Student: The target is a transcriptional regulator from Cloacibacillus, possibly just one domain of it: MVYKNGFRVWDEEFERELYTSEEIQENNIQAQLMCELIRARQEKNVSQRDLKEMTGIAQSTIARIESGATVPSLTTLIKILAPLGKTLAIVPITKN

The starting nanobody, numbered sequentially along its chain, is: QVQLQESGGGLVQAGGSLRLSCAVSGSSHIADIMGWYRQAPGKQREFVASIALANRTKYRDSVKGRFTISRDNAKNTVYLQMNSLKPEDTAVYYCNADFYDYNDLDRRDSYWGQGTQVTVSS

This is the structural model for those sequences.
Amino acid sequence: MVYKNGFRVWDEEFERELYTSEEIQENNIQAQLMCELIRARQEKNVSQRDLKEMTGIAQSTIARIESGATVPSLTTLIKILAPLGKTLAIVPITKN
Amino acid sequence: QVQLQESGGGLVQAGGSLRLSCAVSGSSHIADIMGWYRQAPGKQREFVASIALANRTKYRDSVKGRFTISRDNAKNTVYLQMNSLKPEDTAVYYCNADFYDYNDLDRRDSYWGQGTQVTVSS
């Protein structure tokens, strides 16, 4: 039993058996993408409906991307981010 | 200040059903992985079910086909539907939410609820 941020955690060895490093990385990138997309949209006061009007992408598709139900293609992601003033970049992995 | 609150536990007859809920508050981020674990008296905590994004689910073999995990990210809530309950399922059930740092995937913040008792009588 390992503690982090004052709370109990379960055995890290078991978690490695449950998910591969690749699966964890994919999931983490998707989670951060969802959060950043929602934040970028809210900063500009753009609704999902507004984003549909700007991009031509179905509102249901935008909703599924933001809820984590589907992974967008690179092309779709670029189309959604452009009117929000955002782009994609490859960055180094750094630890604070 | 991330807090997890379980609900839905109780006493049920063998063969019955319960639905557990766990609401996550105090987070600005959606959890990477959410899950349910259980601990019976005198035993180590054991994995029950997990759900990642894109509806990726995993189950302990002994609960496959009987338990279903789901999540509602708009409510930041994870659920465990438990059907065909057996006395062996009696335990305190804990929900868990894991948040990973994309800069270092060996580092994660893991949060646990206080647990909810499930008792299945024969």

Tutor: All structures and binding effects here are computed, not measured.

Student: The first trial swaps the binder's Ser50→Lys and Asn103→Gly. What is the predicted effect on binding?

Tutor: Greatly reduced binding. Ser50 in CDR2 hydrogen-bonds to and lies against target Tyr19, while Asn103 in CDR3 bonds to the backbone of target Thr94. The variant has no reliable docking position, so neither swap can be singled out.

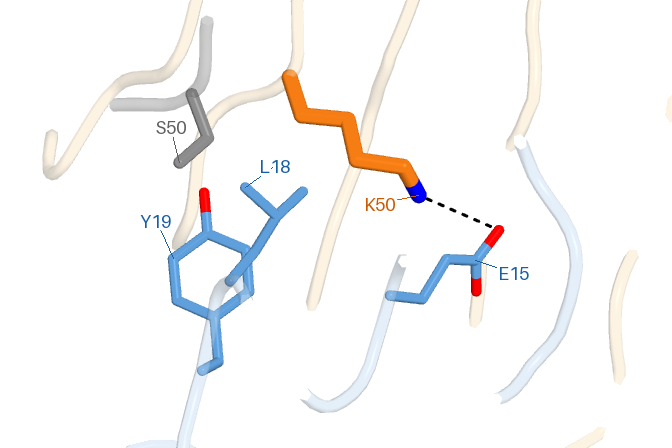
Ser50→Lys near target Glu15, Leu18 and Tyr19, with the old side chain gray, the new orange and the target blue. The close-ups each come from a single predicted structure, whose polar contacts are dashed; some don't hold up in repeat predictions, and the text doesn't count them.

Student: Is His29→Trp with Lys58→Met a predicted improvement?

Tutor: No, a large regression. His29 in CDR1 rests on target Cys35, and Lys58 in CDR2 lies along target Leu18 and Tyr19, bonding to Leu18's backbone. Methionine cannot donate that bond and tryptophan needs more room, but without a dependable pose the cause stays open.

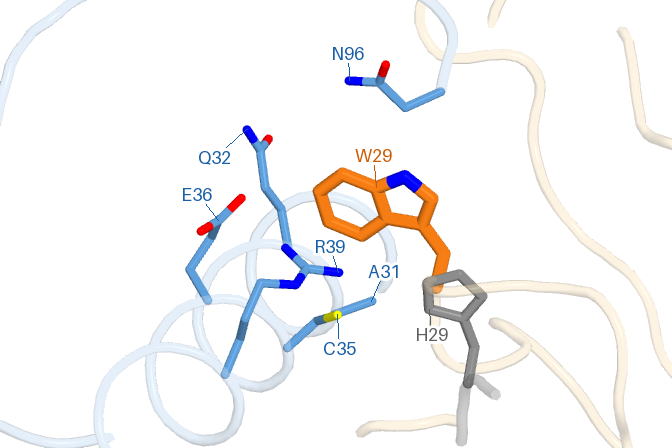
His29→Trp near target Gln32, Cys35 and Arg39.

Student: Is Ile33→Pro with Ser50→Thr expected to bind worse?

Tutor: Yes, worse. Both original residues touch target Tyr19. Proline constrains the CDR1 backbone and threonine adds a branch, but the binder's placement becomes too uncertain to blame either.

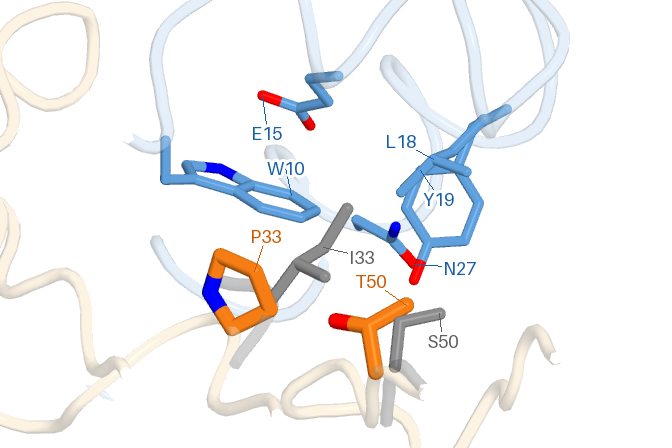
Ile33→Pro and Ser50→Thr near target Trp10, Leu18 and Tyr19.

Student: What is predicted for Tyr100→Leu with Tyr102→Phe, in CDR3?

Tutor: Enhanced binding, so this becomes the reference. Tyr100 touched target Ile24 and made a backbone hydrogen bond to Asn28; in a shifted pose, Leu100 rests against Asn28. Tyr102 reached only target Gln32, whereas Phe102 also covers Ala31 and Cys35. This helical face seems to suit nonpolar groups, though the swaps share the credit.

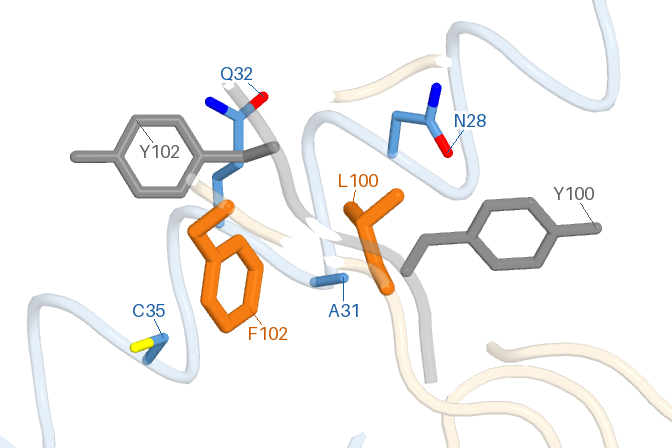
Tyr100→Leu and Tyr102→Phe near target Asn28, Ala31, Gln32 and Cys35, with the old binder laid onto the new pose.

Student: Does Ser28→Ile with Leu100→Lys improve predicted binding?

Tutor: No, it is a regression. Binder position 28 makes no lasting contact either way. Lys100 gains a salt bridge to target Glu15 and a hydrogen bond to Asn28, but the binder's Arg108 loses its own bond to Asn28, and its Leu105 leaves target Gln32.

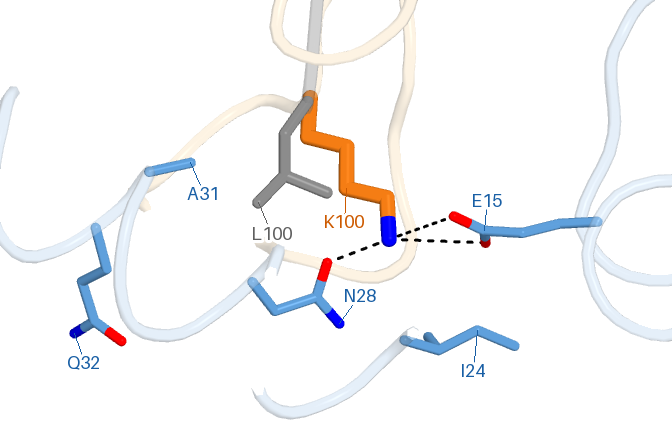
Leu100→Lys near target Glu15, Asn28 and Gln32.

Student: Should Leu100→Lys alone bind worse than the reference?

Tutor: Yes, it is predicted to. The same polar bonds form, and Arg108 and Leu105 lose the same contacts, so lysine is enough to cause a drop. In this pose it may compete with Arg108 for target Asn28.

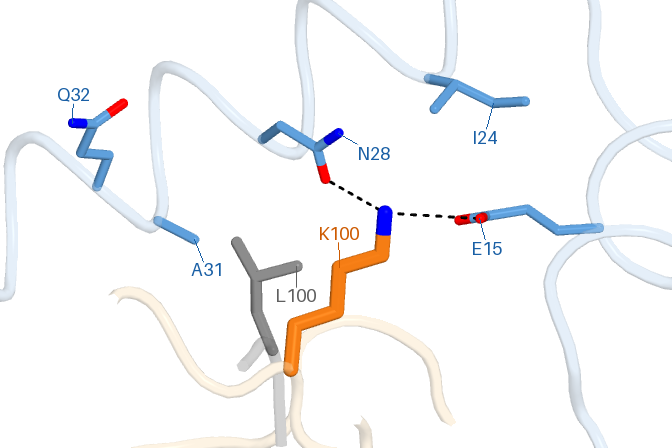
Leu100→Lys near target Glu15, Ile24 and Asn28.

Student: How does Phe102→Leu with Leu105→Gln fare?

Tutor: Predicted binding is reduced. Leu102 keeps target Gln32 and Cys35 but loses Ala31, and Gln105 trades packing against Gln32 for a hydrogen bond. That bond probably cannot repay the lost nonpolar contact, since water offers similar bonds.

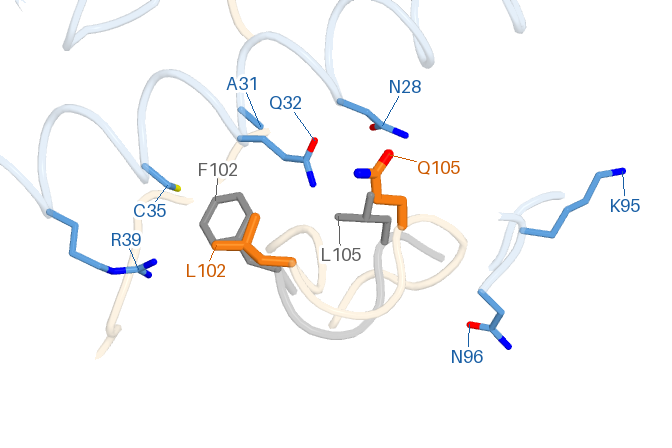
Phe102→Leu and Leu105→Gln near target Ala31, Gln32 and Cys35.

Student: Is Asp32→Met in CDR1 with Ala52→Leu in CDR2 an improvement?

Tutor: Yes, a predicted improvement, and the new reference. Asp32 hydrogen-bonded to target Asn27; Met32 bonds to it through its backbone and lies across Asn28 and Ala31. Leu52 retains alanine's contact with target Tyr19 and adds Asn27. Both plausibly fill space better, though the pose also shifts and neither swap is isolated.

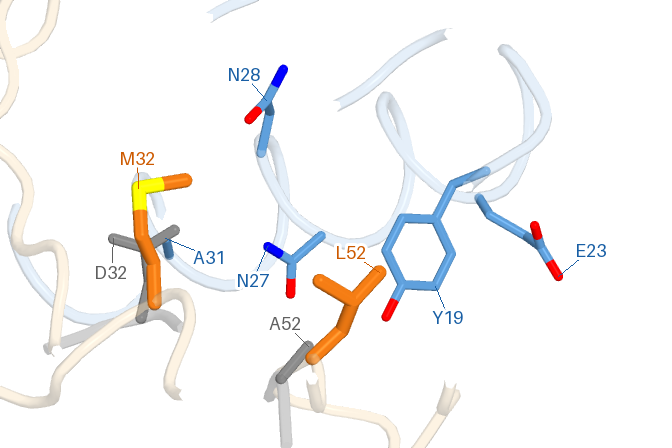
Asp32→Met and Ala52→Leu near target Tyr19, Asn27, Asn28 and Ala31.

Student: Will Met32→Thr with Lys58→Ile bind worse?

Tutor: Yes, far worse in the prediction. The shorter Thr32 keeps the backbone bond and target Ala31 but no longer reaches Asn28. Ile58 touches target Leu18 and Tyr19 as lysine did. Elsewhere, binder Asn73 leaves target Gly68 and Ala69. Lost reach may matter, but either swap could be responsible.

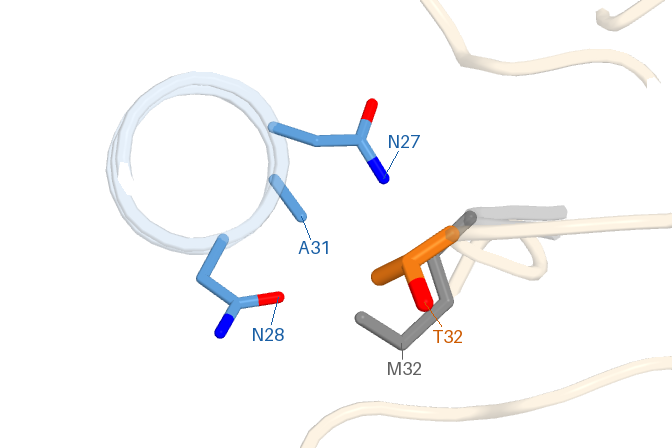
Met32→Thr near target Asn27, Asn28 and Ala31.

Student: What is the computed consequence of Arg107→Ser?

Tutor: Essentially unaltered binding. Neither side chain at this CDR3 position engages the target consistently, which probably explains the tolerance. The reference stays.

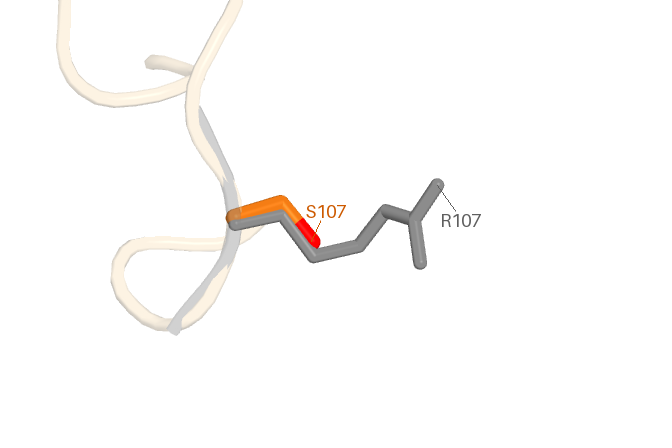
Arg107→Ser, with no target residue close enough to draw.

Student: Does Ser50→Phe with Arg108→Leu improve things?

Tutor: No, it is a large predicted regression. Phe50 touches target Trp10, Phe14 and Leu18 but gives up serine's hydrogen bonds to Tyr19. Leu108 reaches target Trp10 but loses arginine's salt bridge to Glu15 and bond to Asn28. The added nonpolar contact apparently cannot replace these polar links.

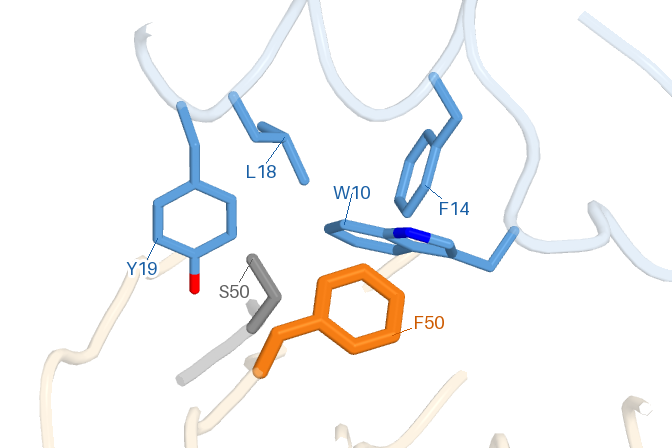
Ser50→Phe near target Trp10, Phe14, Leu18 and Tyr19.

Student: Is His29→Leu going to bind worse?

Tutor: Yes, the prediction is far worse. Histidine rests on target Cys35, while leucine finds no stable contact. The pose moves, and the binder's Met32 loses target Asn27, Asn28 and Ala31. His29 may therefore help seat the whole CDR1 loop.

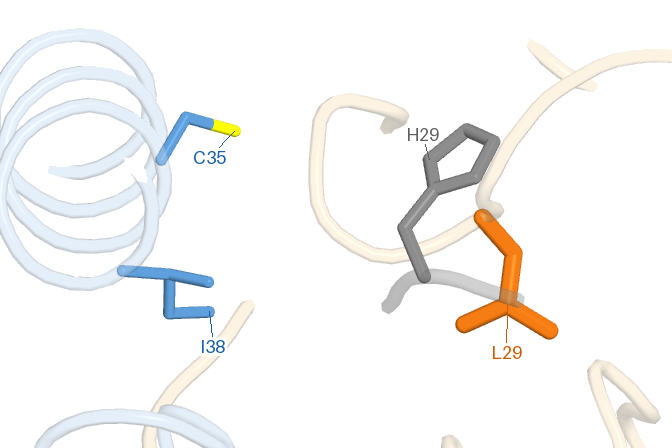
His29→Leu near target Cys35 and Ile38.

Student: What happens with Arg108→Tyr?

Tutor: Predicted binding falls sharply. Tyrosine only grazes target Glu15, losing both the salt bridge and the bond to Asn28. Binder Ile33 and Ser50 also come off target Trp10, and binder Asp98 sits near the like-charged Glu15. Arginine's long, charged, hydrogen-bonding side chain seems hard to replace here.

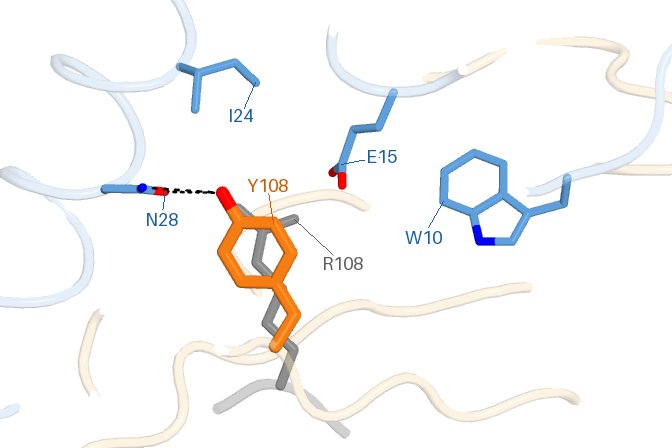
Arg108→Tyr near target Trp10, Glu15 and Asn28.

Student: Is Asp98→Ile in CDR3 an improvement?

Tutor: Yes, a predicted improvement, and it becomes the reference. Aspartate hardly meets target Trp10, whereas isoleucine packs against it. A nonpolar group probably suits that ring better, and removing an acid near target Glu15 may help. The gain comes despite binder Arg108 and Arg56 losing salt bridges to target Glu15 and Glu23, respectively.

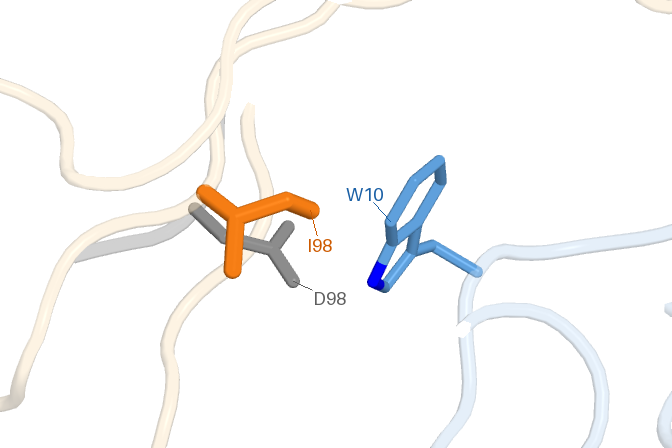
Asp98→Ile beside target Trp10.

Student: Does Ser28→Ile with Arg107→Ser bind worse?

Tutor: No, about equally in the prediction. Ser28 skims target Ile38, isoleucine only brushes Ile38 and Gln42, and binder position 107 still has no regular partner. Both seem peripheral, and the reference stays.

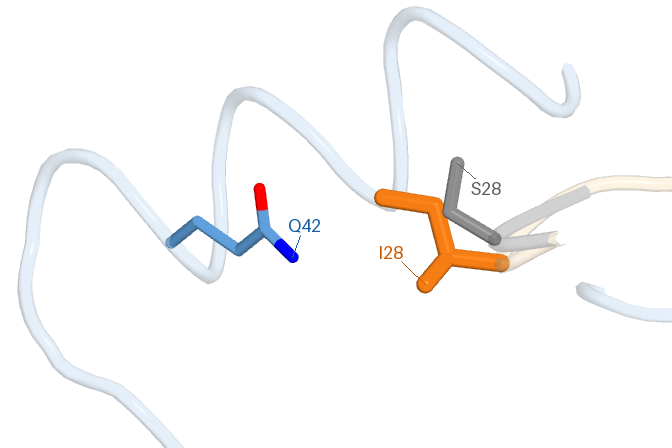
Ser28→Ile near target Gln42.

Student: What is expected of Leu100→Lys with Asn103→Tyr?

Tutor: Roughly unaltered binding, so neither is kept. Leu100 now lies on target Ala31, Gln32 and Cys35, and lysine covers the same residues, presumably with its hydrocarbon stem. That different setting may explain why the earlier penalty is absent. Asn103 has no persistent contact here, and tyrosine just grazes target Arg39.

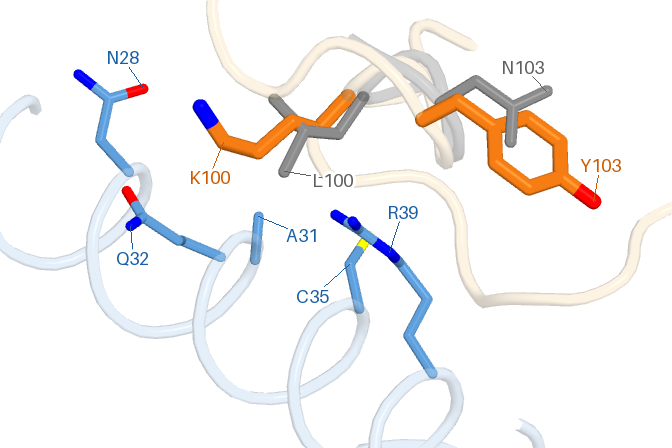
Leu100→Lys and Asn103→Tyr near target Ala31, Gln32, Cys35 and Arg39.

Student: Does Ala54→Leu in CDR2 improve predicted binding?

Tutor: No, it is neither better nor worse. Alanine skims target Glu26 and Gln30, while leucine packs against Glu26. A nonpolar group probably gains little from a charged neighbor, and the reference stays.

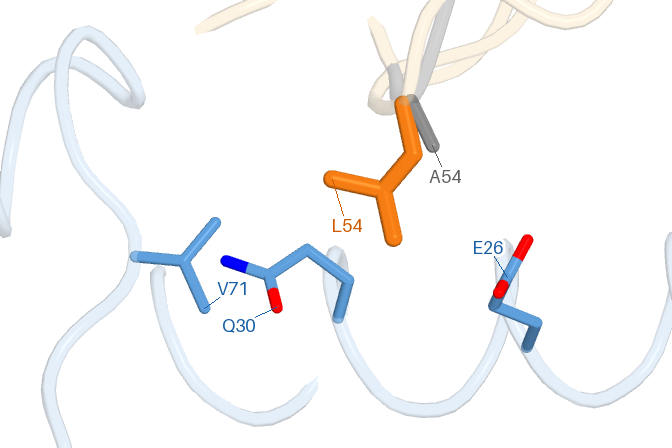
Ala54→Leu near target Glu26 and Gln30.

Student: Should Ala54→Leu with Leu100→Lys bind worse?

Tutor: No, predicted binding is about equal. Leu54 again meets target Glu26, and Lys100 keeps target Ala31 and Gln32 while exchanging Cys35 for Asn28. Coverage seems comparable, and neither swap is kept.

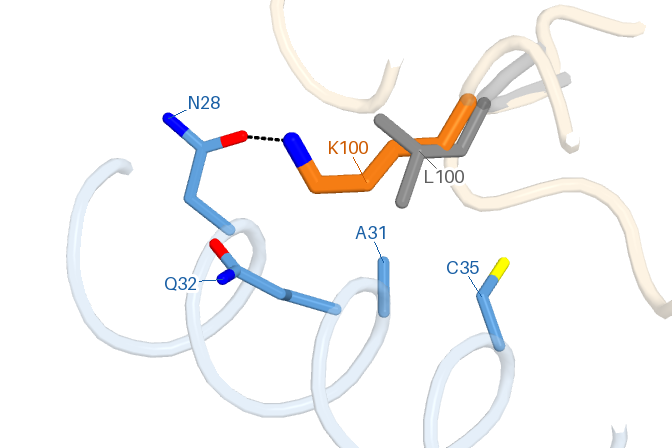
Leu100→Lys near target Asn28, Ala31, Gln32 and Cys35.

Student: Which design is best overall?

Tutor: The one carrying Asp32→Met, Ala52→Leu, Asp98→Ile, Tyr100→Leu and Tyr102→Phe. It is predicted to bind far better than the start, with moderate confidence in its interface: QVQLQESGGGLVQAGGSLRLSCAVSGSSHIAMIMGWYRQAPGKQREFVASILLANRTKYRDSVKGRFTISRDNAKNTVYLQMNSLKPEDTAVYYCNAIFLDFNDLDRRDSYWGQGTQVTVSS

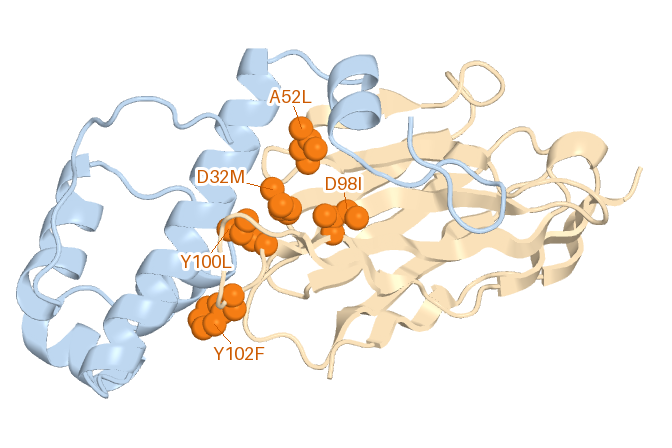
The final complex, with the target pale blue, the binder pale orange and side chains changed from the start as orange spheres.

Student: What does this target want from a binder?

Tutor: The predictions favor nonpolar side chains along the target helix from Asn27 to Arg39: the binder's Met32, Leu52, Leu100, Phe102 and Leu105, although their individual shares are unresolved. They also favor a nonpolar residue at binder position 98 against target Trp10, and keeping His29 on target Cys35.

Some polar contacts appear worth preserving, above all the binder's Arg108, which bonds to target Asn28. Binder Ser50 and Lys58, beside target Leu18 and Tyr19, also look best left alone, though they change only in paired swaps. Binder positions 28, 54, 103 and 107 seem tolerant in the later designs but offer no predicted gain.

The predictions argue against shortening side chains on the helical face, putting an acid beside target Trp10, or trading established hydrogen bonds for bulk. Nor is a new salt bridge automatically a gain, since it can come at the cost of neighboring contacts.